# Lecture notes: an antibody Fv against a methyltransferase from Methanobacterium

## The target and its site

The target was a type 11 methyltransferase from Methanobacterium, or possibly one domain of it. Enzymes of this family transfer methyl groups, commonly from S-adenosylmethionine.

Target sequence: MFENRKLKKIKKLNKKAAKPEFKSDEILKSLKLHENDRIADIGCGGGYFTFKFSKNVGKNGIVYAVDMELECLDYVKDEAQKQGIKNIETVLAEDGSLELENGLSLVFLRNVFHHIEDPVNYFKHLKQFLAPDGRIVIIDYKKTKKINFVNLFGHYTPEDEILSVMENSGYLLSEKFNFLSSQSFILFKNE

The binder was an antibody Fv, with a heavy chain (HC) and a light chain (LC). Residues are numbered sequentially along each chain, not by an antibody scheme. Any residue without an HC or LC label belongs to the target.

Starting design: VH: EVKLEESGGGLVQPGGSMKLSCVASGITLSDYFMSWVRQSPEKGLEWVAEIFIKSNDYATHYAASVKGRFTISRDDSKSSVYLQMNNLRPEDTGIYYCTTWKRSEPGIMYWGQGTSLTVSS VL: DIVLTQSPASLAVSLGQRATISCRASESVPDYGPNDLNWFQQRPGQPPKLLIYATSNLASGVPARFSGSGSGTDFSLNIHPMEEDDTAMYFCQQEYGKYWTFGGGTKLEIK

Predicted complex (target, then binder):
């Protein structure tokens, strides 16, 4: 009974991520994933992007589903088992420390950047886990003229702030996409 | 040298049971996904079952044609994988191979020589 | 299950020439990268041997005259130049569906 309520909440997260306005298919196409990609999905939630990454990189790649919520990670693990997926591993994120496997080709942060308290140190720490050609993908809400939940509760990051933080963390802008009307979508590479 | 050796095949009547074994040497079996694949003139190559590794909680998966009748298991301490086959049917006849794969060596896949199973009156 | 249809069922190729074997899948997974579509060689009396994994990657120890390509539902194995040791059965196999499936096989011979 209690677990059924948590399950419904997690399924709602996935349903929200699938809404057409977030253009998940266009995001995935833009990333140009490869069969040997090693991806960290930071803030994976119910695994909406985790499972799409898993299918696009195949058994030779791997997806690390990273979240602070154990219930989300348990859901992702359980669904992977039900679907016969062998290339997803879960990682519990703890405050002040994130330990990943080395050689990541892509680190994906969607709707996470605005929650990071010390982002320069966070992304400096993350560098050690990246492959030499590794990429960081940041998608986050922009401030808009409309009054909405994002603007009222500060759940956004100005694009200039993302660019400044990543430059100060030792990353180079690789590509910026403009097709998300309410969100920034920016790729960075290791210097 | 890596070697996979299947055993336990033979002749069995329809409705009977048989247990296949696969013993691995030259690898640390716990690192490997393990599968059974069978081959017959009528159906060609057919995947039967797979057992995953510890990070996947040793999940098992079965082809629809064998689900409920076959059980894959592993004993990493004995470097062995097993296939328990119950309620056997003539269409289960074939050569049964065990095979291994691990992600860190994606271009390497080990196969045994196979063990023959015949289900016939 | 995803059905793999190979063609031709049998092929004879002169020494040094090009052999091409096709594999068509009954469905593709919606994705934006390569599929887990593999190729196997099986010589008489031997188990299958991995040749190509994930559409186009050579397995360990496989000579560069083997190549794989394709996307969506259409895939090919190419052997050029054909050599005597290449006389065998060839199978495509998919792992991007929930369950593995194999093609029906193609017998390849020297003409």
């Amino acid at each position: 009974m209690f677990e059924n309520r948590k399950l419904k909440k997690i399924k709602k997260l996935n349903k929200k991520a699938a809404k057409p306005e977030f253009k998940s298919d266009e995001i995935l196409k833009s990333l140009k994933l490869h069969e040997n990609d090693r991806i960290a999905d930071i803030g994976c939630g119910g695994g909406y992007f985790t499972f799409k990454f898993s299918k696009n990189v195949g058994k030779n790649g791997i997806v690390y589903a990273v979240d602070m919520e154990l219930e989300c990670l348990d859901y992702v693990k359980d669904e992977a088992q039900k679907q016969g997926i062998k290339n997803i591993e879960t990682v519990l994120a703890e405050d002040g420390s994130l330990e990943l496997e080395n050689g990541l080709s892509l680190v994906f942060l969607r709707n996470v950047f605005h929650h990071i308290e010390d982002p320069v140190n966070y992304f400096k720490h993350l560098k050690q886990f990246l492959a030499p050609d590794g990429r960081i993908v940041i998608i986050d809400y922009k401030k808009t003229k409309k009054i909405n939940f994002v603007n009222l509760f500060g759940h956004y990051t100005p694009e200039d702030e993302i660019l400044s933080v990543m430059e100060n963390s030792g990353y180079l802008l690789s590509e910026k996409f403009n097709f998300l009307s309410s969100q920034s979508f920016i790729l960075f590479k290791n210097e | 040298e890596v070697k996979l050796e299947e055993s336990g095949g033979g002749l069995v009547q329809p409705g009977g049971s048989m247990k296949l074994s696969c013993v691995a040497s030259g690898i640390t079996l716990s690192d490997y996904f393990m599968s059974w694949v069978r081959q017959s003139p009528e159906k060609g190559l057919e995947w039967v079952a797979e057992i995953f590794i510890k990070s996947n909680d040793y999940a098992t998966h079965y082809a629809a044609s064998v689900k409920g009748r076959f059980t894959i298991s592993r004993d990493d301490s004995k470097s062995s994988v097993y296939l328990q086959m119950n309620n056997l049917r003539p269409e289960d006849t074939g050569i049964y191979y065990c095979t291994t794969w691990k992600r860190s060596e994606p271009g390497i896949m080990y196969w045994g020589q196979g063990t023959s199973l015949t289900v016939s009156s | 299950d995803i059905v793999l249809t190979q063609s031709p069922a049998s092929l004879a190729v002169s020494l040094g020439q090009r052999a091409t074997i096709s594999c068509r899948a009954s469905e593709s997974v919606p994705d934006y990268g390569p599929n887990d579509l593999n190729w196997f060689q099986q010589r008489p009396g031997q188990p299958p041997k991995l040749l190509i994994y994930a559409t186009s990657n050579l397995a360990s120890g496989v000579p560069a005259r083997f190549s794989g390509s394709g996307s969506g539902t259409d895939f090919s194995l190419n052997i050029h130049p054909m050599e005597e040791d290449d006389t065998a059965m060839y199978f495509c196999q998919q792992e991007y569906g929930k369950y593995w499936t194999f093609g029906g096989g193609t017998k390849l011979e020297i003409k």

The structures and effects described here are likely but unverified: all were computed from a structural model, and none was measured.

The starting design sat on two stretches of the target, Gly58 to Ile62 and Gln81 to Asn87, with further contacts around Leu28, Glu35 and Asn56. Lysines were prominent, notably Lys59 and Lys86. HC Glu50 formed a salt bridge with Lys86, and LC Glu95 formed one with Lys59. Between these charges lay aromatic side chains and many hydrogen bonds to the target's backbone. Each mutation below was made on the working design, the best one so far.

## Heavy-chain CDR1 and CDR2, facing Lys86

**Step 1.** With HC Phe52→Asp and HC Asp57→Ser, the binder likely ranked far below the working design, which stayed unchanged. Phe52 had lain against Gly84 and Lys86, and Asp57 had hydrogen-bonded to Gln81. The model could not place either new side chain with confidence. A likely reason is the loss of Phe52's broad nonpolar surface, but the two mutations were not separated.

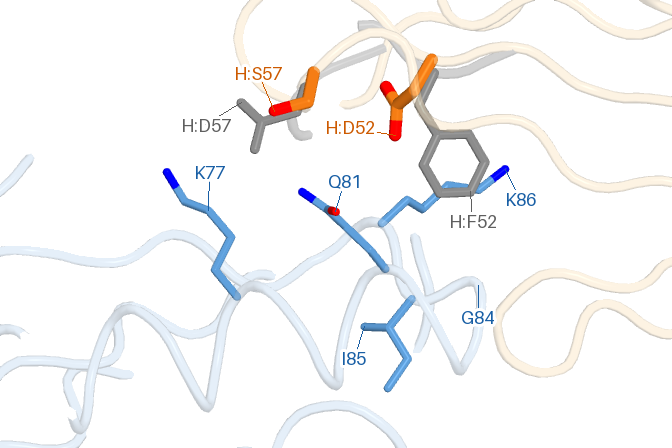
HC Phe52→Asp and HC Asp57→Ser, laid onto the earlier design's pose, near Gln81, Gly84 and Lys86; old side chains are gray, new ones orange and target residues blue. Throughout, dashed lines are the polar contacts of just the one model drawn; only those that persist from model to model count as bonds in the text.

**Step 2.** The HC Phe33→Leu variant was predicted to bind the target far less tightly than the working design, so Phe33 was kept. Its ring had rested against Lys86. Leu is also nonpolar, but it was not confidently placed. Since greasiness was retained, the missing aromatic ring is the likelier cause.

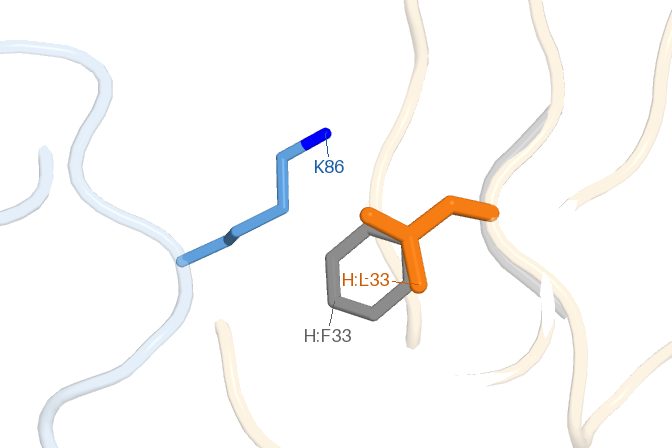
HC Phe33→Leu, laid onto the earlier design's pose, with target residue Lys86.

## CDR-H3 and the middle of CDR-H2

**Step 3.** With HC Arg103→Leu, HC Pro106→Thr and LC Tyr53→Asp in place, the target was predicted to be engaged far worse than by the working design, and none was carried forward. Arg103's side chain had hydrogen-bonded to the backbone of Lys59, Gly61 and Lys86, while Pro106 and LC Tyr53 had both lain against Asn60. No replacement had a confident position. Leu cannot make Arg's hydrogen bonds, which may explain part of the loss; the shares of the other two are unknown.

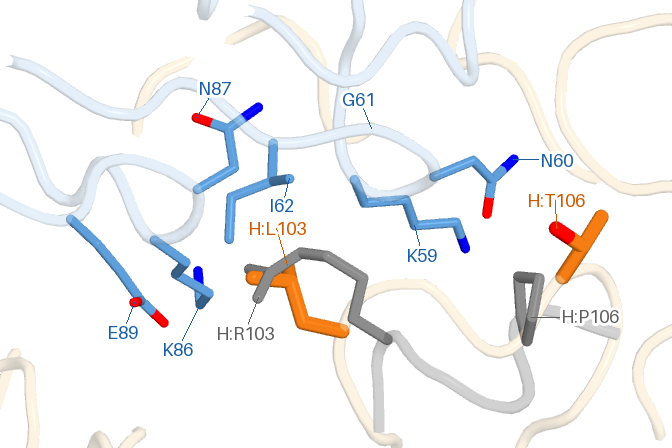
HC Arg103→Leu and HC Pro106→Thr, near Lys59, Asn60, Gly61 and Lys86.

**Step 4.** With HC Asn56→Gln, the binder likely ranked above the working design and replaced it. Asn56 had only brushed Gln81, Ile85, Lys86 and Ile88. Gln56 hydrogen-bonded to Gln81 through its own backbone, and its side chain bonded to the backbone of Lys86 and Ile88. Nearby, HC Ser55 gained a hydrogen bond to Glu89 and HC Asp57 a salt bridge with Lys77, though Arg103 lost its bonds to the backbone of Lys59 and Gly61. Gln carries the same amide as Asn on a longer chain, which probably helped it reach.

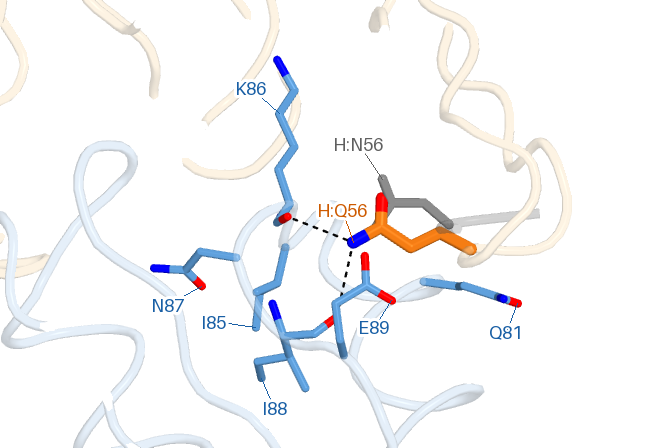
HC Asn56→Gln, near Gln81, Lys86, Ile88 and Glu89.

**Step 5.** The variant with HC Arg103→Ile and LC Asn57→Asp was predicted to bind the target far less tightly than the working design, which was retained. Arg103 now also formed a salt bridge with Glu89. Ile103 still touched Asn60, Lys86 and Asn87, but lost the charge pairing and the hydrogen bond to Lys86's backbone. LC Asp57 placed a negative charge close to Glu35, where repulsion is likely. Both changes look unfavorable, but they were tested only together.

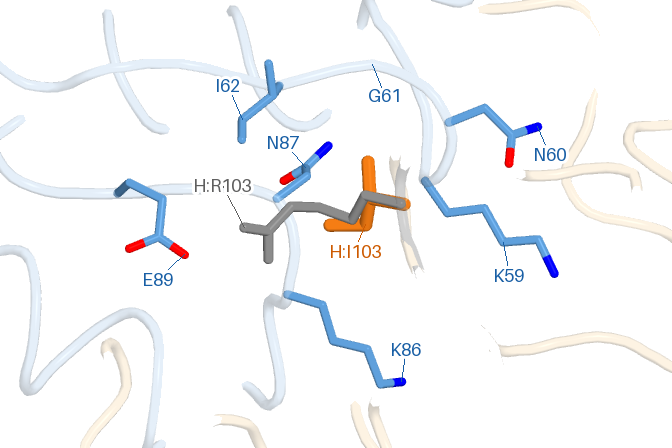
HC Arg103→Ile, near Asn60, Lys86, Asn87 and Glu89.

## CDR-H3 with CDR-L1 and CDR-L3

**Step 6.** With HC Trp101→Gln, LC Gly33→Leu and LC Lys98→Glu in place, the target was predicted to be engaged worse than by the working design, and all three were dropped. Trp101 had lain against Lys59; Gln101 made no lasting contact. LC Leu33 gained contact with Ile85. LC Lys98's side chain had bonded to the backbone of Lys82, whereas Glu98 only grazed Lys82, Gln83 and Gly84. The lost Trp surface may have mattered, but this step could not isolate it.

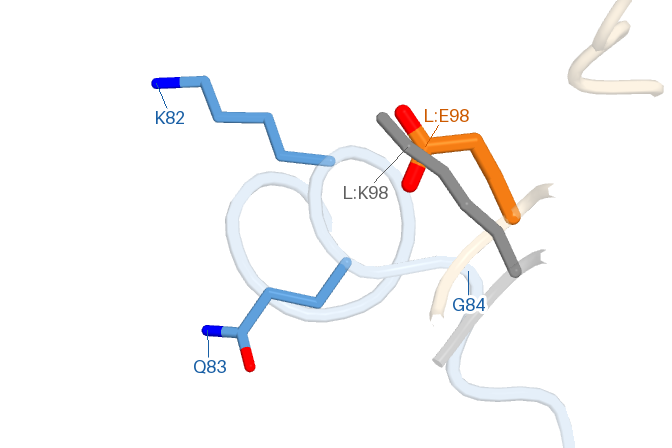
LC Lys98→Glu, near Lys82, Gln83 and Gly84.

## CDR-H1 and CDR-L1

**Step 7.** With HC Phe33→Tyr and HC Ile53→Val, the binder likely ranked alongside the working design, which was left as it was. Tyr33 kept its contact with Lys86 and added a side-chain hydrogen bond to that residue's backbone. Ile53 had only grazed Glu89, and Val53 made no lasting contact. Retaining an aromatic ring at position 33 probably explains why little was lost.

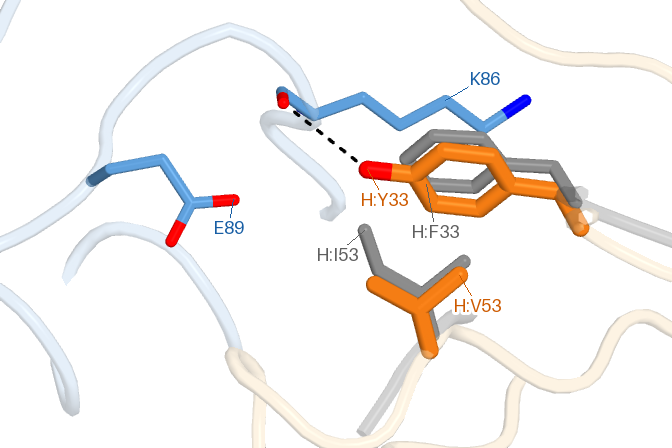
HC Phe33→Tyr and HC Ile53→Val, near Lys86 and Glu89.

**Step 8.** The LC Gly33→Ala variant was predicted to bind the target about as tightly as the working design, and it was not carried forward. Gly33 had lightly touched Lys55 and Asn56; Ala33 lightly touched Lys55 alone. Adding one methyl group to a position with such slight contact would be expected to change little.

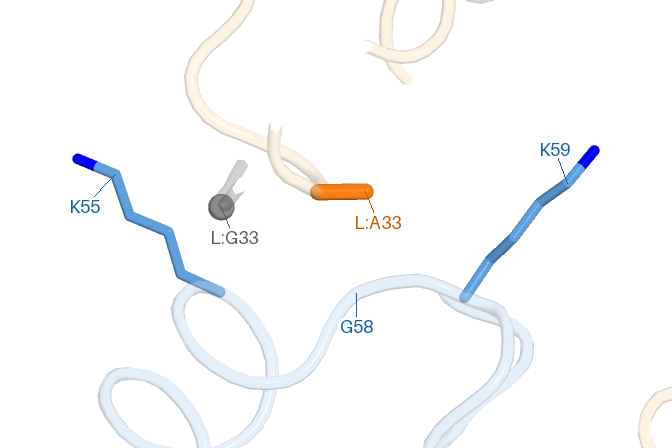
LC Gly33→Ala, with the old binder laid onto the new pose, near Lys55, Gly58 and Lys59.

## Polar and charged positions in the heavy chain

**Step 9.** With HC Gln56→Asn, LC Asp36→Ser and LC Trp100→Ser in place, the target was predicted to be engaged far worse than by the working design, so Gln56 stayed. This restored the original Asn56 and put at risk the hydrogen bonds to Gln81, Lys86 and Ile88. LC Asp36 and LC Trp100 had made only light contacts, with Lys59 and Lys86. None of the new residues was confidently placed. The shorter Asn probably contributed, but the light-chain changes may have too.

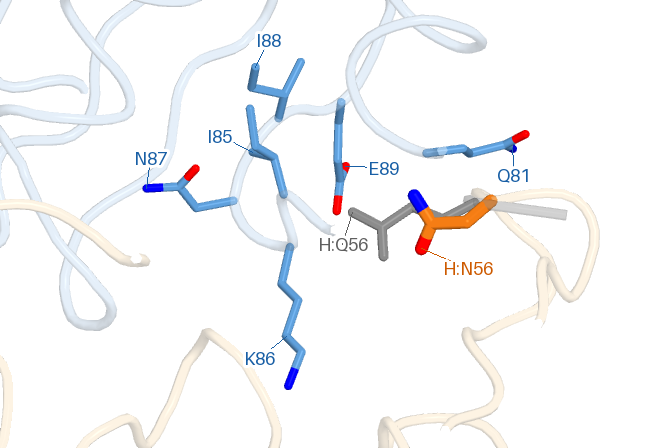
HC Gln56→Asn, near Gln81, Lys86, Ile88 and Glu89.

**Step 10.** With HC Arg103→Ser, the binder likely ranked far below the working design, and Arg103 was kept. This mutation stood alone, so the predicted loss belongs to this position. Arg103 had paired with Glu89, bonded to Lys86's backbone and lain against Ile62 and Asn87. Ser103 merely skimmed Lys59, Asn60 and Ile62. It is probably too short, and it lacks the positive charge.

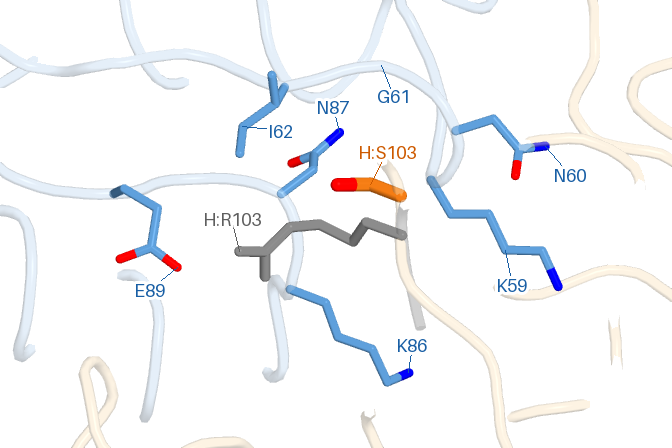
HC Arg103→Ser, near Lys59, Asn60, Lys86 and Glu89.

**Step 11.** The variant with HC Glu50→Ile and HC Asp57→Asn was predicted to bind the target far less tightly than the working design, which kept both acids. Glu50 had formed a salt bridge with Lys86. Asp57 had formed one with Lys77 and a hydrogen bond to Gln81. Neither replacement was confidently placed. Removing two negative charges that faced lysines is a plausible reason, though the split between them is unknown.

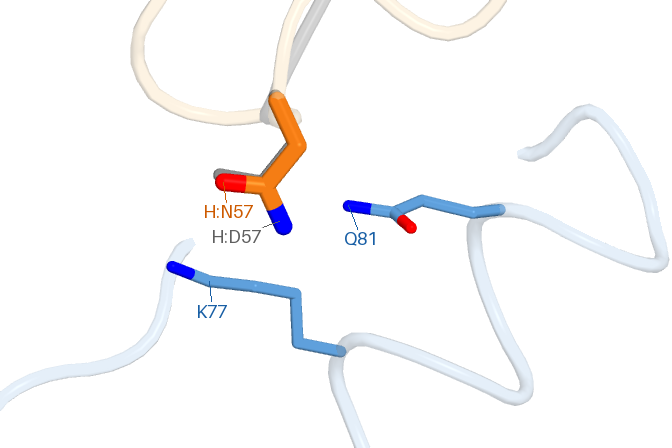
HC Asp57→Asn, laid onto the earlier design's pose, with Lys77 and Gln81.

## The light-chain contacts with Glu35, Lys55 and Lys59

**Step 12.** With LC Tyr32→Ile, LC Asp36→Glu and LC Asn57→Lys in place, the target was predicted to be engaged better than by the working design, and all three were carried forward. Ile32 kept the contact with Lys55. Glu36 lay against Lys59 and bonded to its backbone, where Asp36 had only grazed it. Lys57 formed a salt bridge with Glu35, which Asn57 had scarcely met. The new opposite-charge pair may have helped, but no single change can be credited.

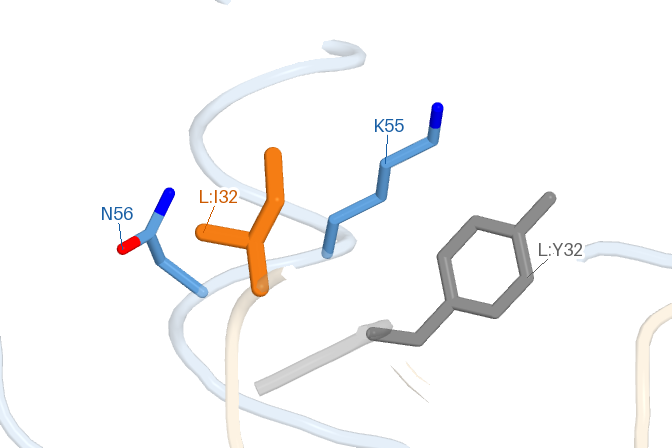
LC Tyr32→Ile, with the old binder laid onto the new pose, near Lys55 and Asn56.

## CDR-H1 and CDR-H2 revisited

**Step 13.** With HC Phe33→Asp, the binder likely ranked far below the working design, and Phe33 remained. Its ring had again rested against Lys86, while Asp33 could not be confidently placed. An acid near a lysine might sound attractive, but here charge apparently did not make up for the lost aromatic surface.

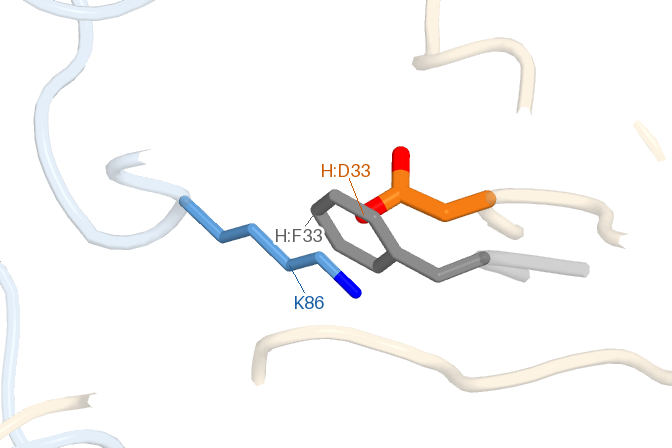
HC Phe33→Asp, with target residue Lys86.

**Step 14.** The HC Ser55→Leu variant was predicted to bind the target far less tightly than the working design, so Ser55 was kept. Ser55 had hydrogen-bonded to Glu89. Leu55 still lay against Glu89 but could not form that bond with its side chain. HC Gln56 also lost its bonds to Glu89 and to the backbone of Ile88. A bulky nonpolar group beside a charged residue is a likely mismatch.

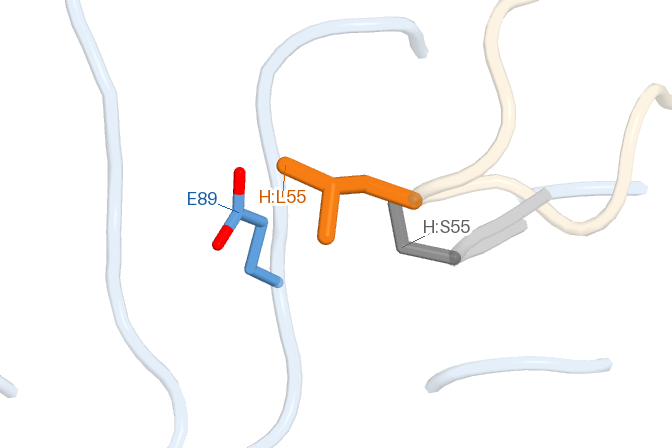
HC Ser55→Leu, with target residue Glu89.

**Step 15.** With HC Phe52→Glu in place, the target was predicted to be engaged far worse than by the working design, and Phe52 was retained. Phe52 had covered Gly84 and Lys86; Glu52 only brushed Lys86. LC Pro34 gained contacts with Lys59, Ile85 and Asn87, while HC Ala59 and HC His61 lost theirs with Gln81. The likely reason is that a charged side chain replaced a large nonpolar surface.

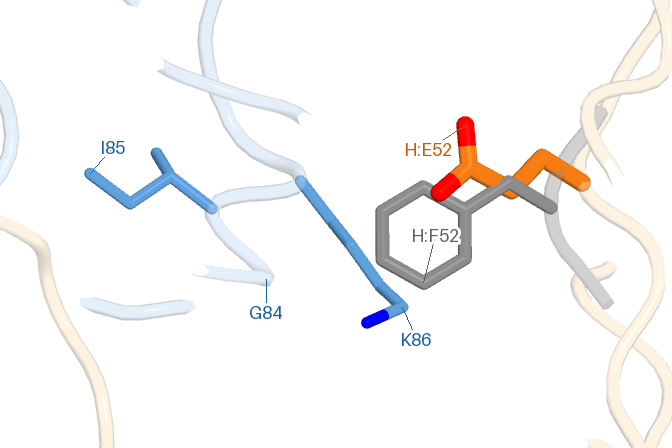
HC Phe52→Glu, near Gly84, Ile85 and Lys86.

## CDR-H3 and CDR-L1, near and away from the target

**Step 16.** With HC Ile108→Thr and LC Val29→Pro, the binder likely ranked above the working design, and both were carried forward. Neither position made lasting contact with the target before or after. Elsewhere, HC Gln56 gained contact with Glu89, HC Arg103 gained a hydrogen bond from its backbone to Asn60, and LC Asp31 came against Lys55, while a few other contacts were lost. These shifts do not clearly explain the gain, and the two mutations were not separated.

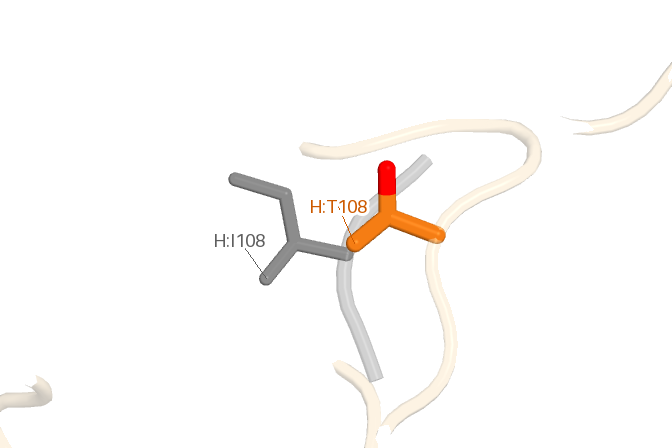
HC Ile108→Thr, with no target residue close enough to be drawn.

**Step 17.** The HC Trp101→Gln variant was predicted to bind the target less tightly than the working design, so Trp101 stayed. It had lain against Lys59 and Lys86. Gln101 made a hydrogen bond to Lys59 instead, while Gln56's contact with Glu89 and Arg103's backbone bond to Asn60 disappeared. One polar contact probably did not replace the wide aromatic surface.

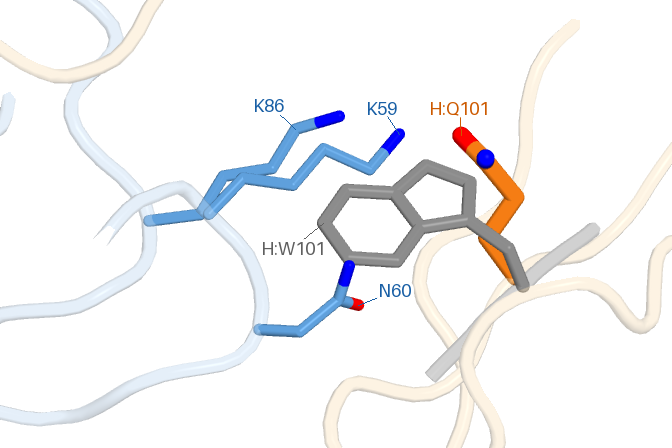
HC Trp101→Gln, near Lys59, Asn60 and Lys86.

## The final design

The working design after Step 16 was the overall best, and it was predicted to rank far above the starting design. It carried HC Asn56→Gln and HC Ile108→Thr, with LC Val29→Pro, LC Tyr32→Ile, LC Asp36→Glu and LC Asn57→Lys.

Final design: VH: EVKLEESGGGLVQPGGSMKLSCVASGITLSDYFMSWVRQSPEKGLEWVAEIFIKSQDYATHYAASVKGRFTISRDDSKSSVYLQMNNLRPEDTGIYYCTTWKRSEPGTMYWGQGTSLTVSS VL: DIVLTQSPASLAVSLGQRATISCRASESPPDIGPNELNWFQQRPGQPPKLLIYATSKLASGVPARFSGSGSGTDFSLNIHPMEEDDTAMYFCQQEYGKYWTFGGGTKLEIK

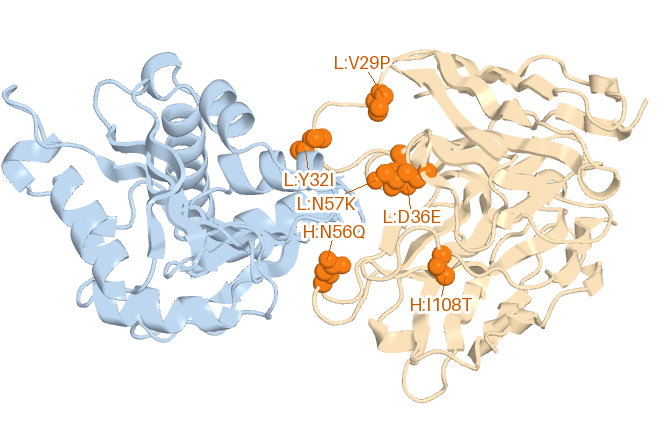
The whole final complex, with the target in pale blue, the binder in pale orange and the side chains that differ from the start as orange spheres.

## What this target wants from a binder

The predictions favored aromatic side chains against Lys86 and Lys59. At HC 33, Phe was favored over Leu and Asp, and Tyr appeared tolerable, though it was tested alongside another change. At HC 52, Phe was clearly favored over Glu, and Asp also fared badly in a pair. At HC 101, Trp was favored over Gln.

They also favored well-matched polar groups. Arg suited HC 103, where it met Glu89 and the backbone of Lys86; Ser alone was costly, and Leu and Ile failed in combinations. Gln suited HC 56 better than Asn, and Ser suited HC 55 better than Leu. Acids at HC 50 and HC 57 faced lysines and seemed worth keeping, but they were never tested singly. On the light chain, Lys57 opposite Glu35 and Glu36 beside Lys59 look sensible, with the credit shared among three mutations.

The predictions advise against trading the aromatic residues near Lys86 for acids merely because a lysine is close, shortening or neutralizing HC Arg103, and placing a negative charge near Glu35. LC 33 appeared to tolerate Ala. The benefit linked to HC 108 and LC 29 remains unexplained by contacts, a reminder that positions away from the target may matter too.